The target is a DUF4160 domain-containing protein from cyanobacteria, or possibly one domain of it. Its site is mostly helical, with a hydrophobic patch beside a run of acidic residues. The binder is a 126-residue nanobody, numbered sequentially rather than by an antibody scheme.

Target: MPTILYIRGWRLFFYSNEGTEPIHIHAQKAEKDCKYWLNVASYEIQEAYSYNMSGKDTREVRKIILQNFDDIVEEWERVFGGQ

Starting binder: QVQLVESGGGLVQAGDSLRLSCAASGRYFSLVAMGWFRQALGKEREFVAVISSNGGSTYYTDSVKGRFTISRDNAKNTVYLQMNSLKPEDTAVYYCARRRFSPRGLSPLESNYRYWGQGTQVTVSS

Predicted structure:
């Protein structure tokens, strides 16, 4: 499960066994861990879960995900989209 | 992977019309705005036209307003540029471009476009 992006201490990645789920992204920084669904049609994200995240952490990670939305979608399609 | 392939360019006389086509591959064509840019020899690439994802909104650079029409067919993953009343000043390589999902709107900045075609030459002789 390679890192897709490493930004401001957050590691953004996919698990290789989750390619049949709706498009999403995991983010980790030290003990902090979260998962967000991406709604491509609306350019929105929705929290699936979070662990050990403050309000500040949540605002930061959401900003990072939205700023990199196109890159995340492209990488998901490269890894899981097939032909 | 998204690929954009332009066609329909050529050599024409001033006053003539041409229709450019851009065939897009990949997912999400119907969710993004599409644009046309052009680059004349020795000049920077410049914005020509953009059309919203559903075709409901368009925006044109001033020099082509009233002469050029951008349109799209989401069923065919294709965007078009109808160019009427062509002038020698319209001579350029024309590029199809696909916008990023964000930011929203039809801003003409090149940085808002993620994918680019190879270009098709349009030459307008007097």
């Amino acid at each position: 499960m390679p890192t897709i992006l490493y930004i401001r201490g957050w590691r953004l990645f996919f698990y290789s066994n989750e390619g049949t789920e709706p498009i999403h992204i995991h983010a980790q920084k030290a003990e902090k861990d979260c998962k967000y669904w991406l709604n491509v049609a609306s350019y929105e994200i929705q929290e699936a879960y979070s662990y050990n995240m403050s309000g500040k952490d949540t605002r930061e990670v959401r900003k990072i995900i939205l700023q990199n939305f196109d890159d995340i979608v492209e990488e998901w399609e490269r890894v899981f989209g097939g032909q | 992977q998204v690929q954009l392939v332009e066609s329909g360019g050529g050599l024409v006389q001033a006053g003539d019309s041409l229709r450019l086509s851009c065939a897009a591959s990949g997912r999400y064509f119907s969710l993004v705005a599409m644009g046309w840019f052009r680059q004349a020899l020795g000049k920077e690439r410049e914005f020509v036209a953009v059309i919203s994802s559903n075709g409901g909104s368009t925006y044109y650079t001033d020099s082509v307003k009233g002469r050029f029409t951008i349109s799209r067919d989401n069923a065919k993953n294709t965007v078009y540029l109808q160019m009427n009343s062509l002038k020698p000043e319209d001579t350029a390589v024309y590029y199809c471009a696909r916008r990023r999902f964000s930011p929203r709107g039809l801003s003409p900045l090149e940085s808002n476009y993620r994918y680019w075609g190879q270009g098709t030459q349009v030459t307008v002789s007097s």

The target's patch includes Val40, Ala41, Phe69, Val73 and, on a strand, Tyr43. Its acidic residues include Asp70, Asp71, Glu74 and Glu77, and the binder met them with its CDR1 and CDR3 loops. All structures and binding effects here are computed estimates, not measurements.

## Trial 1: Position 31

Changing leucine 31 to arginine reduced predicted binding. In CDR1, Leu31 had rested against the target's Val40 and Ala41, and the variant could not be placed reliably. A charged side chain probably suits these nonpolar neighbours poorly.

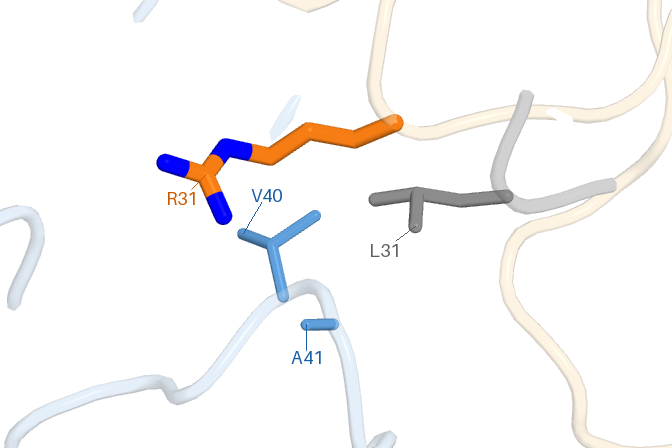
Leucine 31 to arginine near target Val40 and Ala41, with the old side chain gray, the new one orange and target residues blue. The close-ups each come from a single predicted structure, whose polar contacts are dashed; the text counts only contacts that most of the models share.

## Trial 2: Position 102

Serine 102 to proline was predicted to lower affinity. This CDR3 serine had leaned on the target's Tyr43, and the variant's position was uncertain. Proline restricts the backbone and may have distorted the loop.

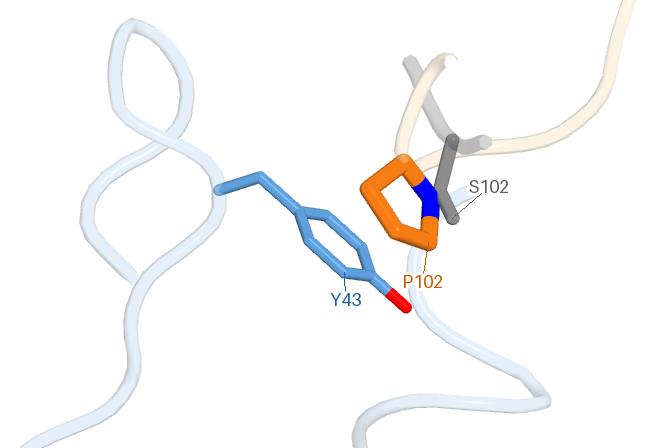
Serine 102 to proline near target Tyr43.

## Trial 3: Positions 28 and 101

With tyrosine 28 to phenylalanine and phenylalanine 101 to tyrosine, modelled binding was weaker than the current lead's. Tyr28 had touched the target's Val40, Val73 and Glu77, hydrogen-bonding to Glu77. Phe101 had nestled against target Val40, Phe69, Asp70 and Val73, with a backbone hydrogen bond to Asp70. No dependable pose emerged. Losing one hydroxyl or crowding the patch with another could be responsible.

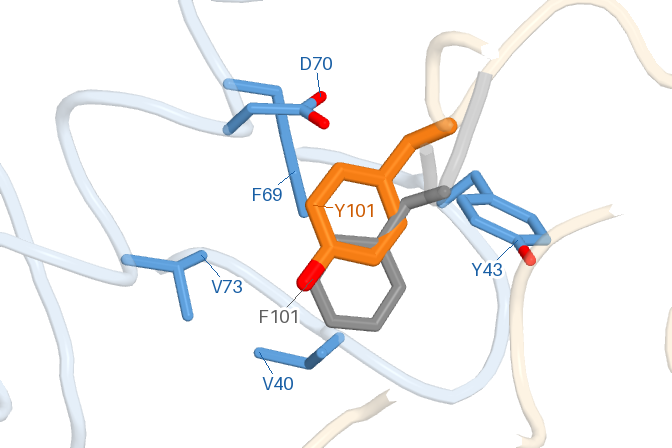
Phenylalanine 101 to tyrosine among target Val40, Tyr43, Phe69, Asp70 and Val73.

## Trial 4: Position 100

Changing arginine 100 to asparagine gave an inferior binder in the prediction. In CDR3, Arg100 had lain against the target's Asp70, and the variant found no clear placement. Shorter, neutral asparagine plausibly offered this acidic surface less.

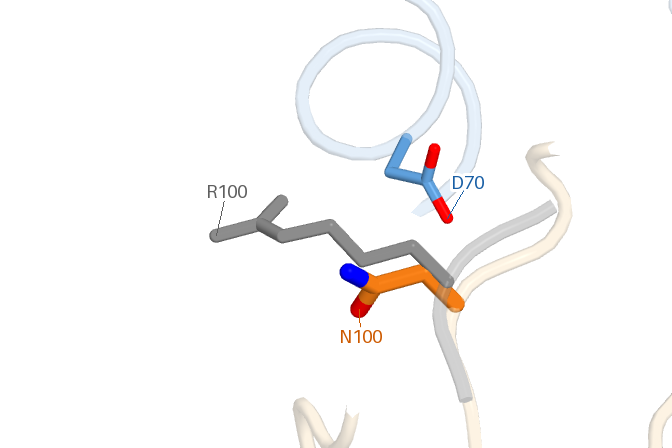
Arginine 100 to asparagine near target Asp70.

## Trial 5: Positions 101 and 112

The variant with phenylalanine 101 to tyrosine and asparagine 112 to aspartate was expected to bind more weakly. Phe101 had sat in the hydrophobic patch, while Asn112 had no lasting target contact. The pose was unresolved, perhaps because of the added hydroxyl or the extra negative charge.

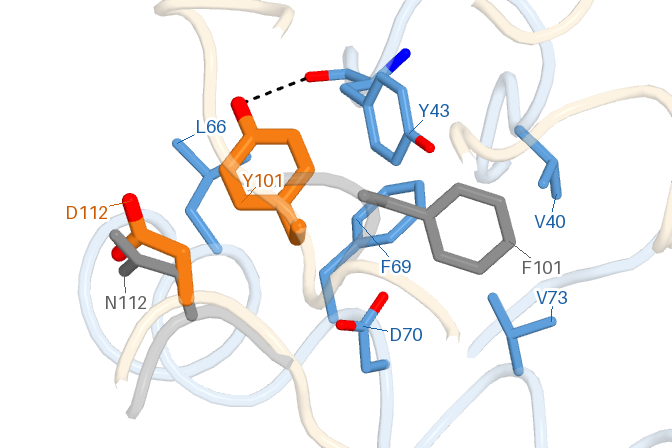
Phenylalanine 101 to tyrosine and asparagine 112 to aspartate, with target Val40, Tyr43, Leu66, Phe69, Asp70 and Val73.

## Trial 6: Positions 27 and 102

With arginine 27 to lysine and serine 102 to alanine, the binder's predicted hold was stronger. Lys27 in CDR1 kept arginine's salt bridge to the target's Glu77, though not its close packing. Ala102 still touched target Tyr43, and its methyl group may suit that ring better than a hydroxyl. Neither change was tested alone, and both entered the current lead.

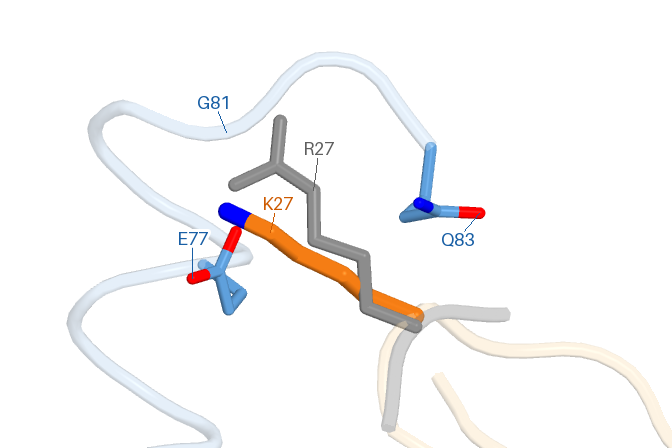
Arginine 27 to lysine near target Glu77, Gly81 and Gln83.

## Trial 7: Positions 28 and 101

Made on the current lead, tyrosine 28 to phenylalanine and phenylalanine 101 to tyrosine reduced computed binding. As in trial 3, the pose was uncertain. Removing the hydroxyl beside the target's Glu77 while adding one at the hydrophobic patch seemed unfavorable in both backgrounds.

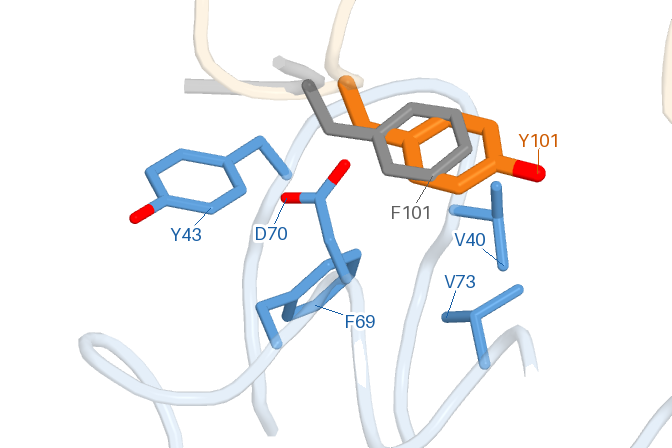
Phenylalanine 101 to tyrosine among target Val40, Tyr43, Phe69, Asp70 and Val73.

## Trial 8: Positions 28 and 100

Tyrosine 28 to histidine with arginine 100 to asparagine was predicted to lower affinity sharply. No trustworthy pose remained. Histidine may not span the target's Val40, Val73 and Glu77 as tyrosine did, but Asn100, facing target Asp70, had already been unfavorable alone.

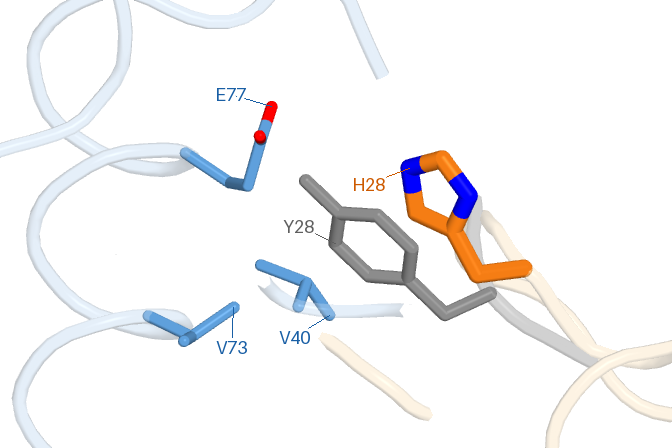
Tyrosine 28 to histidine, laid onto the earlier design's pose, near target Val40, Val73 and Glu77.

## Trial 9: Positions 56 and 115

With glycine 56 to aspartate and tyrosine 115 to tryptophan, modelled binding was stronger than the current lead's. Position 56 in CDR2 made no stable target contact before or after. In CDR3, Trp115 lay against the target's Glu74 but lacked the hydrogen bond Tyr115 had made to it.

Elsewhere, the binder's Arg98 gained a salt bridge to Glu74 as Arg114 lost its own. Framework Val2 also reached Glu74, Lys27 settled against target Glu77, and Leu31 eased away from target Ala41. The larger ring may have prompted this rearrangement, though its effect was not isolated. Both changes were carried forward.

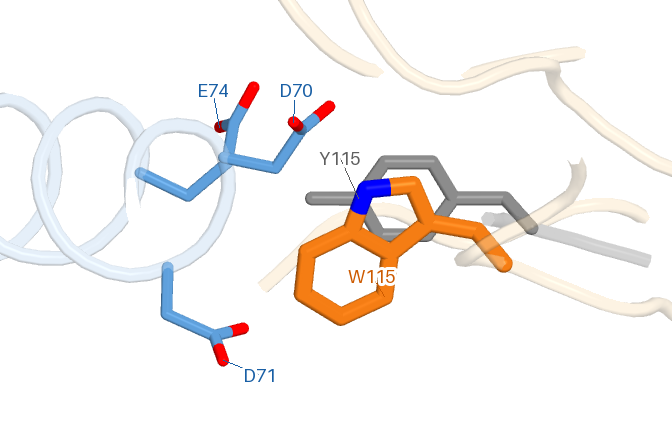
Tyrosine 115 to tryptophan near target Asp70, Asp71 and Glu74.

## Trial 10: Positions 28 and 31

Tyrosine 28 to leucine with leucine 31 to isoleucine made a far inferior binder in the prediction. The complex was poorly defined. Leu31 had only grazed the target's Val40 and Ala41, so losing Tyr28's ring and its hydrogen bond to target Glu77 seems the likelier cause.

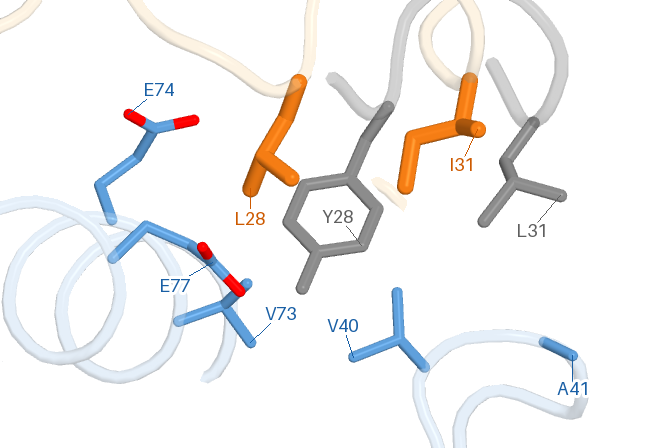
Tyrosine 28 to leucine and leucine 31 to isoleucine near target Val40, Ala41, Val73, Glu74 and Glu77.

## Trial 11: Positions 103 and 114

The variant with proline 103 to leucine and arginine 114 to phenylalanine was expected to bind much more weakly. In CDR3, Pro103 had touched the target's Tyr43, and Arg114 had paired with target Asp71. The variant had no convincing placement. Phenylalanine cannot form that salt bridge, and leucine may have loosened the loop.

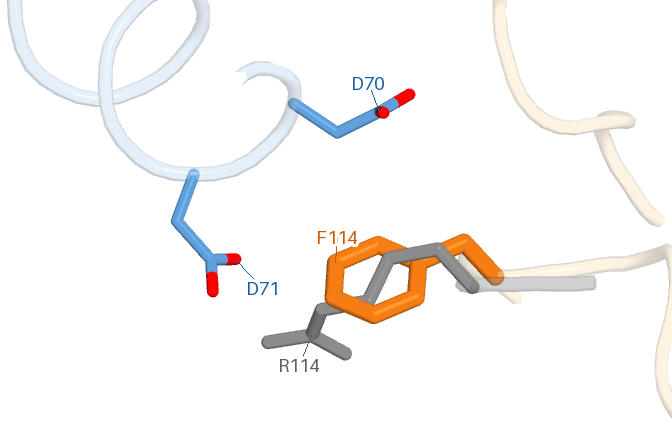
Arginine 114 to phenylalanine near target Asp70 and Asp71.

## Trial 12: Positions 31 and 114

With leucine 31 to isoleucine and arginine 114 to lysine, the predicted hold was weaker. Ile31 pressed on the target's Val40, which leucine had only brushed, and Lys114 kept the salt bridge to target Asp71. These contacts do not explain the loss.

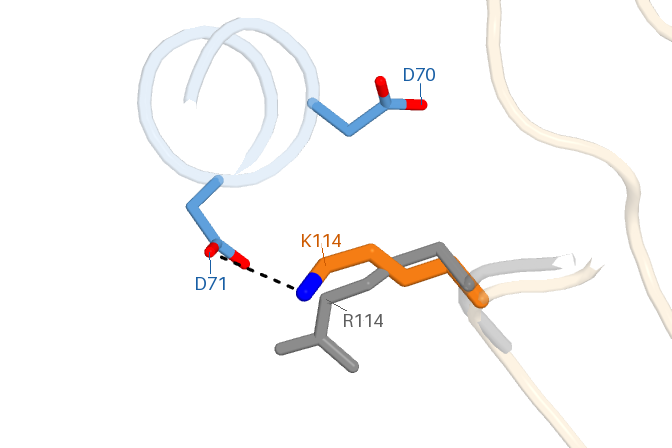
Arginine 114 to lysine near target Asp70 and Asp71.

## Trial 13: Positions 98 and 101

Arginine 98 to histidine with phenylalanine 101 to tryptophan greatly reduced predicted binding. The pose became unreliable. Short, mostly neutral histidine is a poor substitute in the salt bridge to the target's Glu74, and tryptophan may be too bulky for the patch.

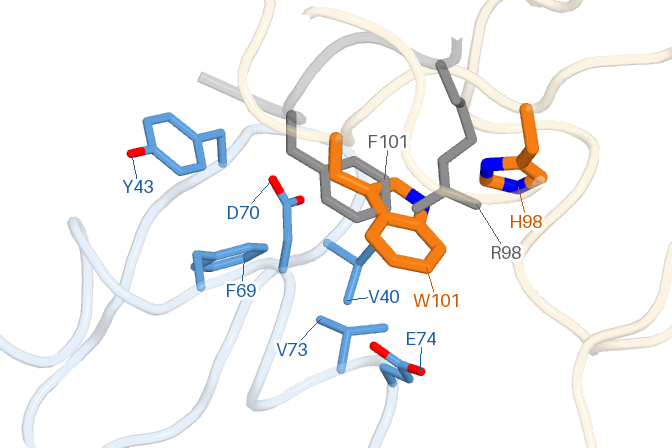
Arginine 98 to histidine and phenylalanine 101 to tryptophan, with target Val40, Tyr43, Phe69, Asp70, Val73 and Glu74.

## Trial 14: Positions 28 and 31

Tyrosine 28 to alanine with leucine 31 to valine was computed to lower affinity steeply. No clear arrangement emerged. Both side chains shrank, probably leaving the target's Val40 and Val73 less covered, and alanine has no hydroxyl to offer target Glu77.

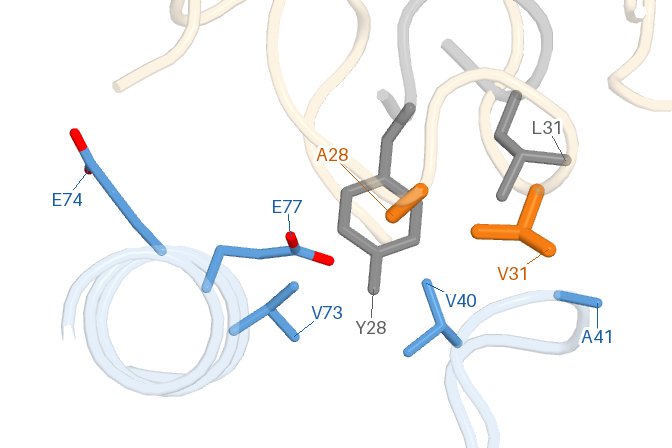
Tyrosine 28 to alanine and leucine 31 to valine near target Val40, Ala41, Val73, Glu74 and Glu77.

## Trial 15: Position 33

With alanine 33 to glycine, modelled binding was stronger than the current lead's. Neither residue at this CDR1 position touched the target consistently, so contacts offer no explanation. Glycine may have let the loops settle differently. The change joined the current lead.

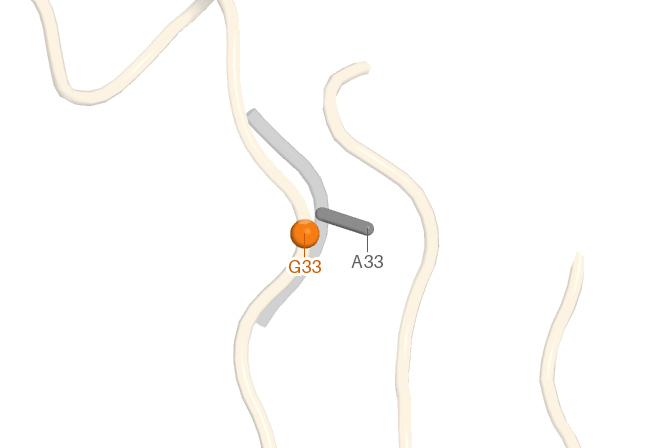
Alanine 33 to glycine, with no target residue close enough to draw.

## Trial 16: Positions 102 and 103

Alanine 102 to isoleucine with proline 103 to glutamate gave a far inferior predicted binder. Ile102 stayed against the target's Tyr43, but Glu103 lost proline's contact with it. The binder's Arg104 gained a hydrogen bond to the backbone of target Ser42, while Arg100 left target Asp70. Added bulk, negative charge or lost rigidity may have shifted the loop.

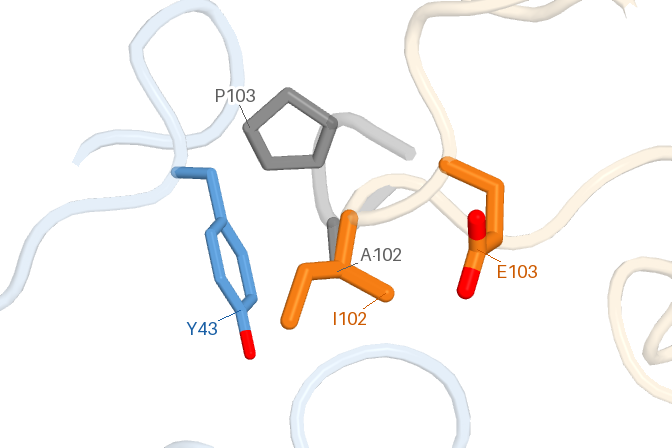
Alanine 102 to isoleucine and proline 103 to glutamate near target Tyr43.

## Trial 17: Positions 101 and 103

The variant with phenylalanine 101 to leucine and proline 103 to threonine was expected to bind much more weakly. Its position could not be pinned down. Leucine may fill the hydrophobic patch less well, and threonine lacks the rigid ring that met the target's Tyr43.

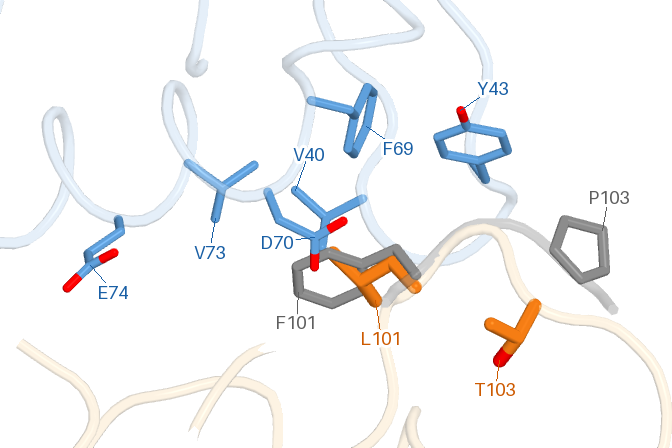
Phenylalanine 101 to leucine and proline 103 to threonine, with target Val40, Tyr43, Phe69, Asp70, Val73 and Glu74.

## What the target wants

The best design came from trial 15 and carried Lys27, Gly33, Asp56, Ala102 and Trp115. It was predicted to bind far better than the starting nanobody, with moderate confidence in its interface.

Final binder: QVQLVESGGGLVQAGDSLRLSCAASGKYFSLVGMGWFRQALGKEREFVAVISSNGDSTYYTDSVKGRFTISRDNAKNTVYLQMNSLKPEDTAVYYCARRRFAPRGLSPLESNYRWWGQGTQVTVSS

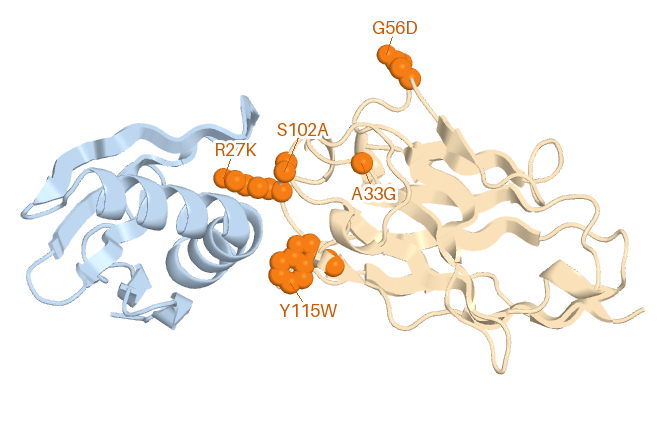
The final complex, with the target pale blue, the binder pale orange and side chains that differ from the start as orange spheres.

The predictions favor an aromatic core: the binder's Phe101 on the target's hydrophobic patch, and Tyr28 covering target Val40 and Val73 while hydrogen-bonding to Glu77. Every variant replacing either fared worse, although each carried a second change.

Around that core, they favor positive side chains facing the target's acids: Lys27 at Glu77, Arg98 at Glu74, Arg100 at Asp70 and Arg114 at Asp71. The binder's Trp115 and Val2 add packing at Glu74, and compact Ala102 and rigid Pro103 suit the target's Tyr43. Away from the interface, they favor Gly33.

They argue against arginine at binder position 31, proline at 102 and asparagine at 100. Less directly, they discourage reshaping the aromatic core, replacing Pro103 or giving up the salt bridges.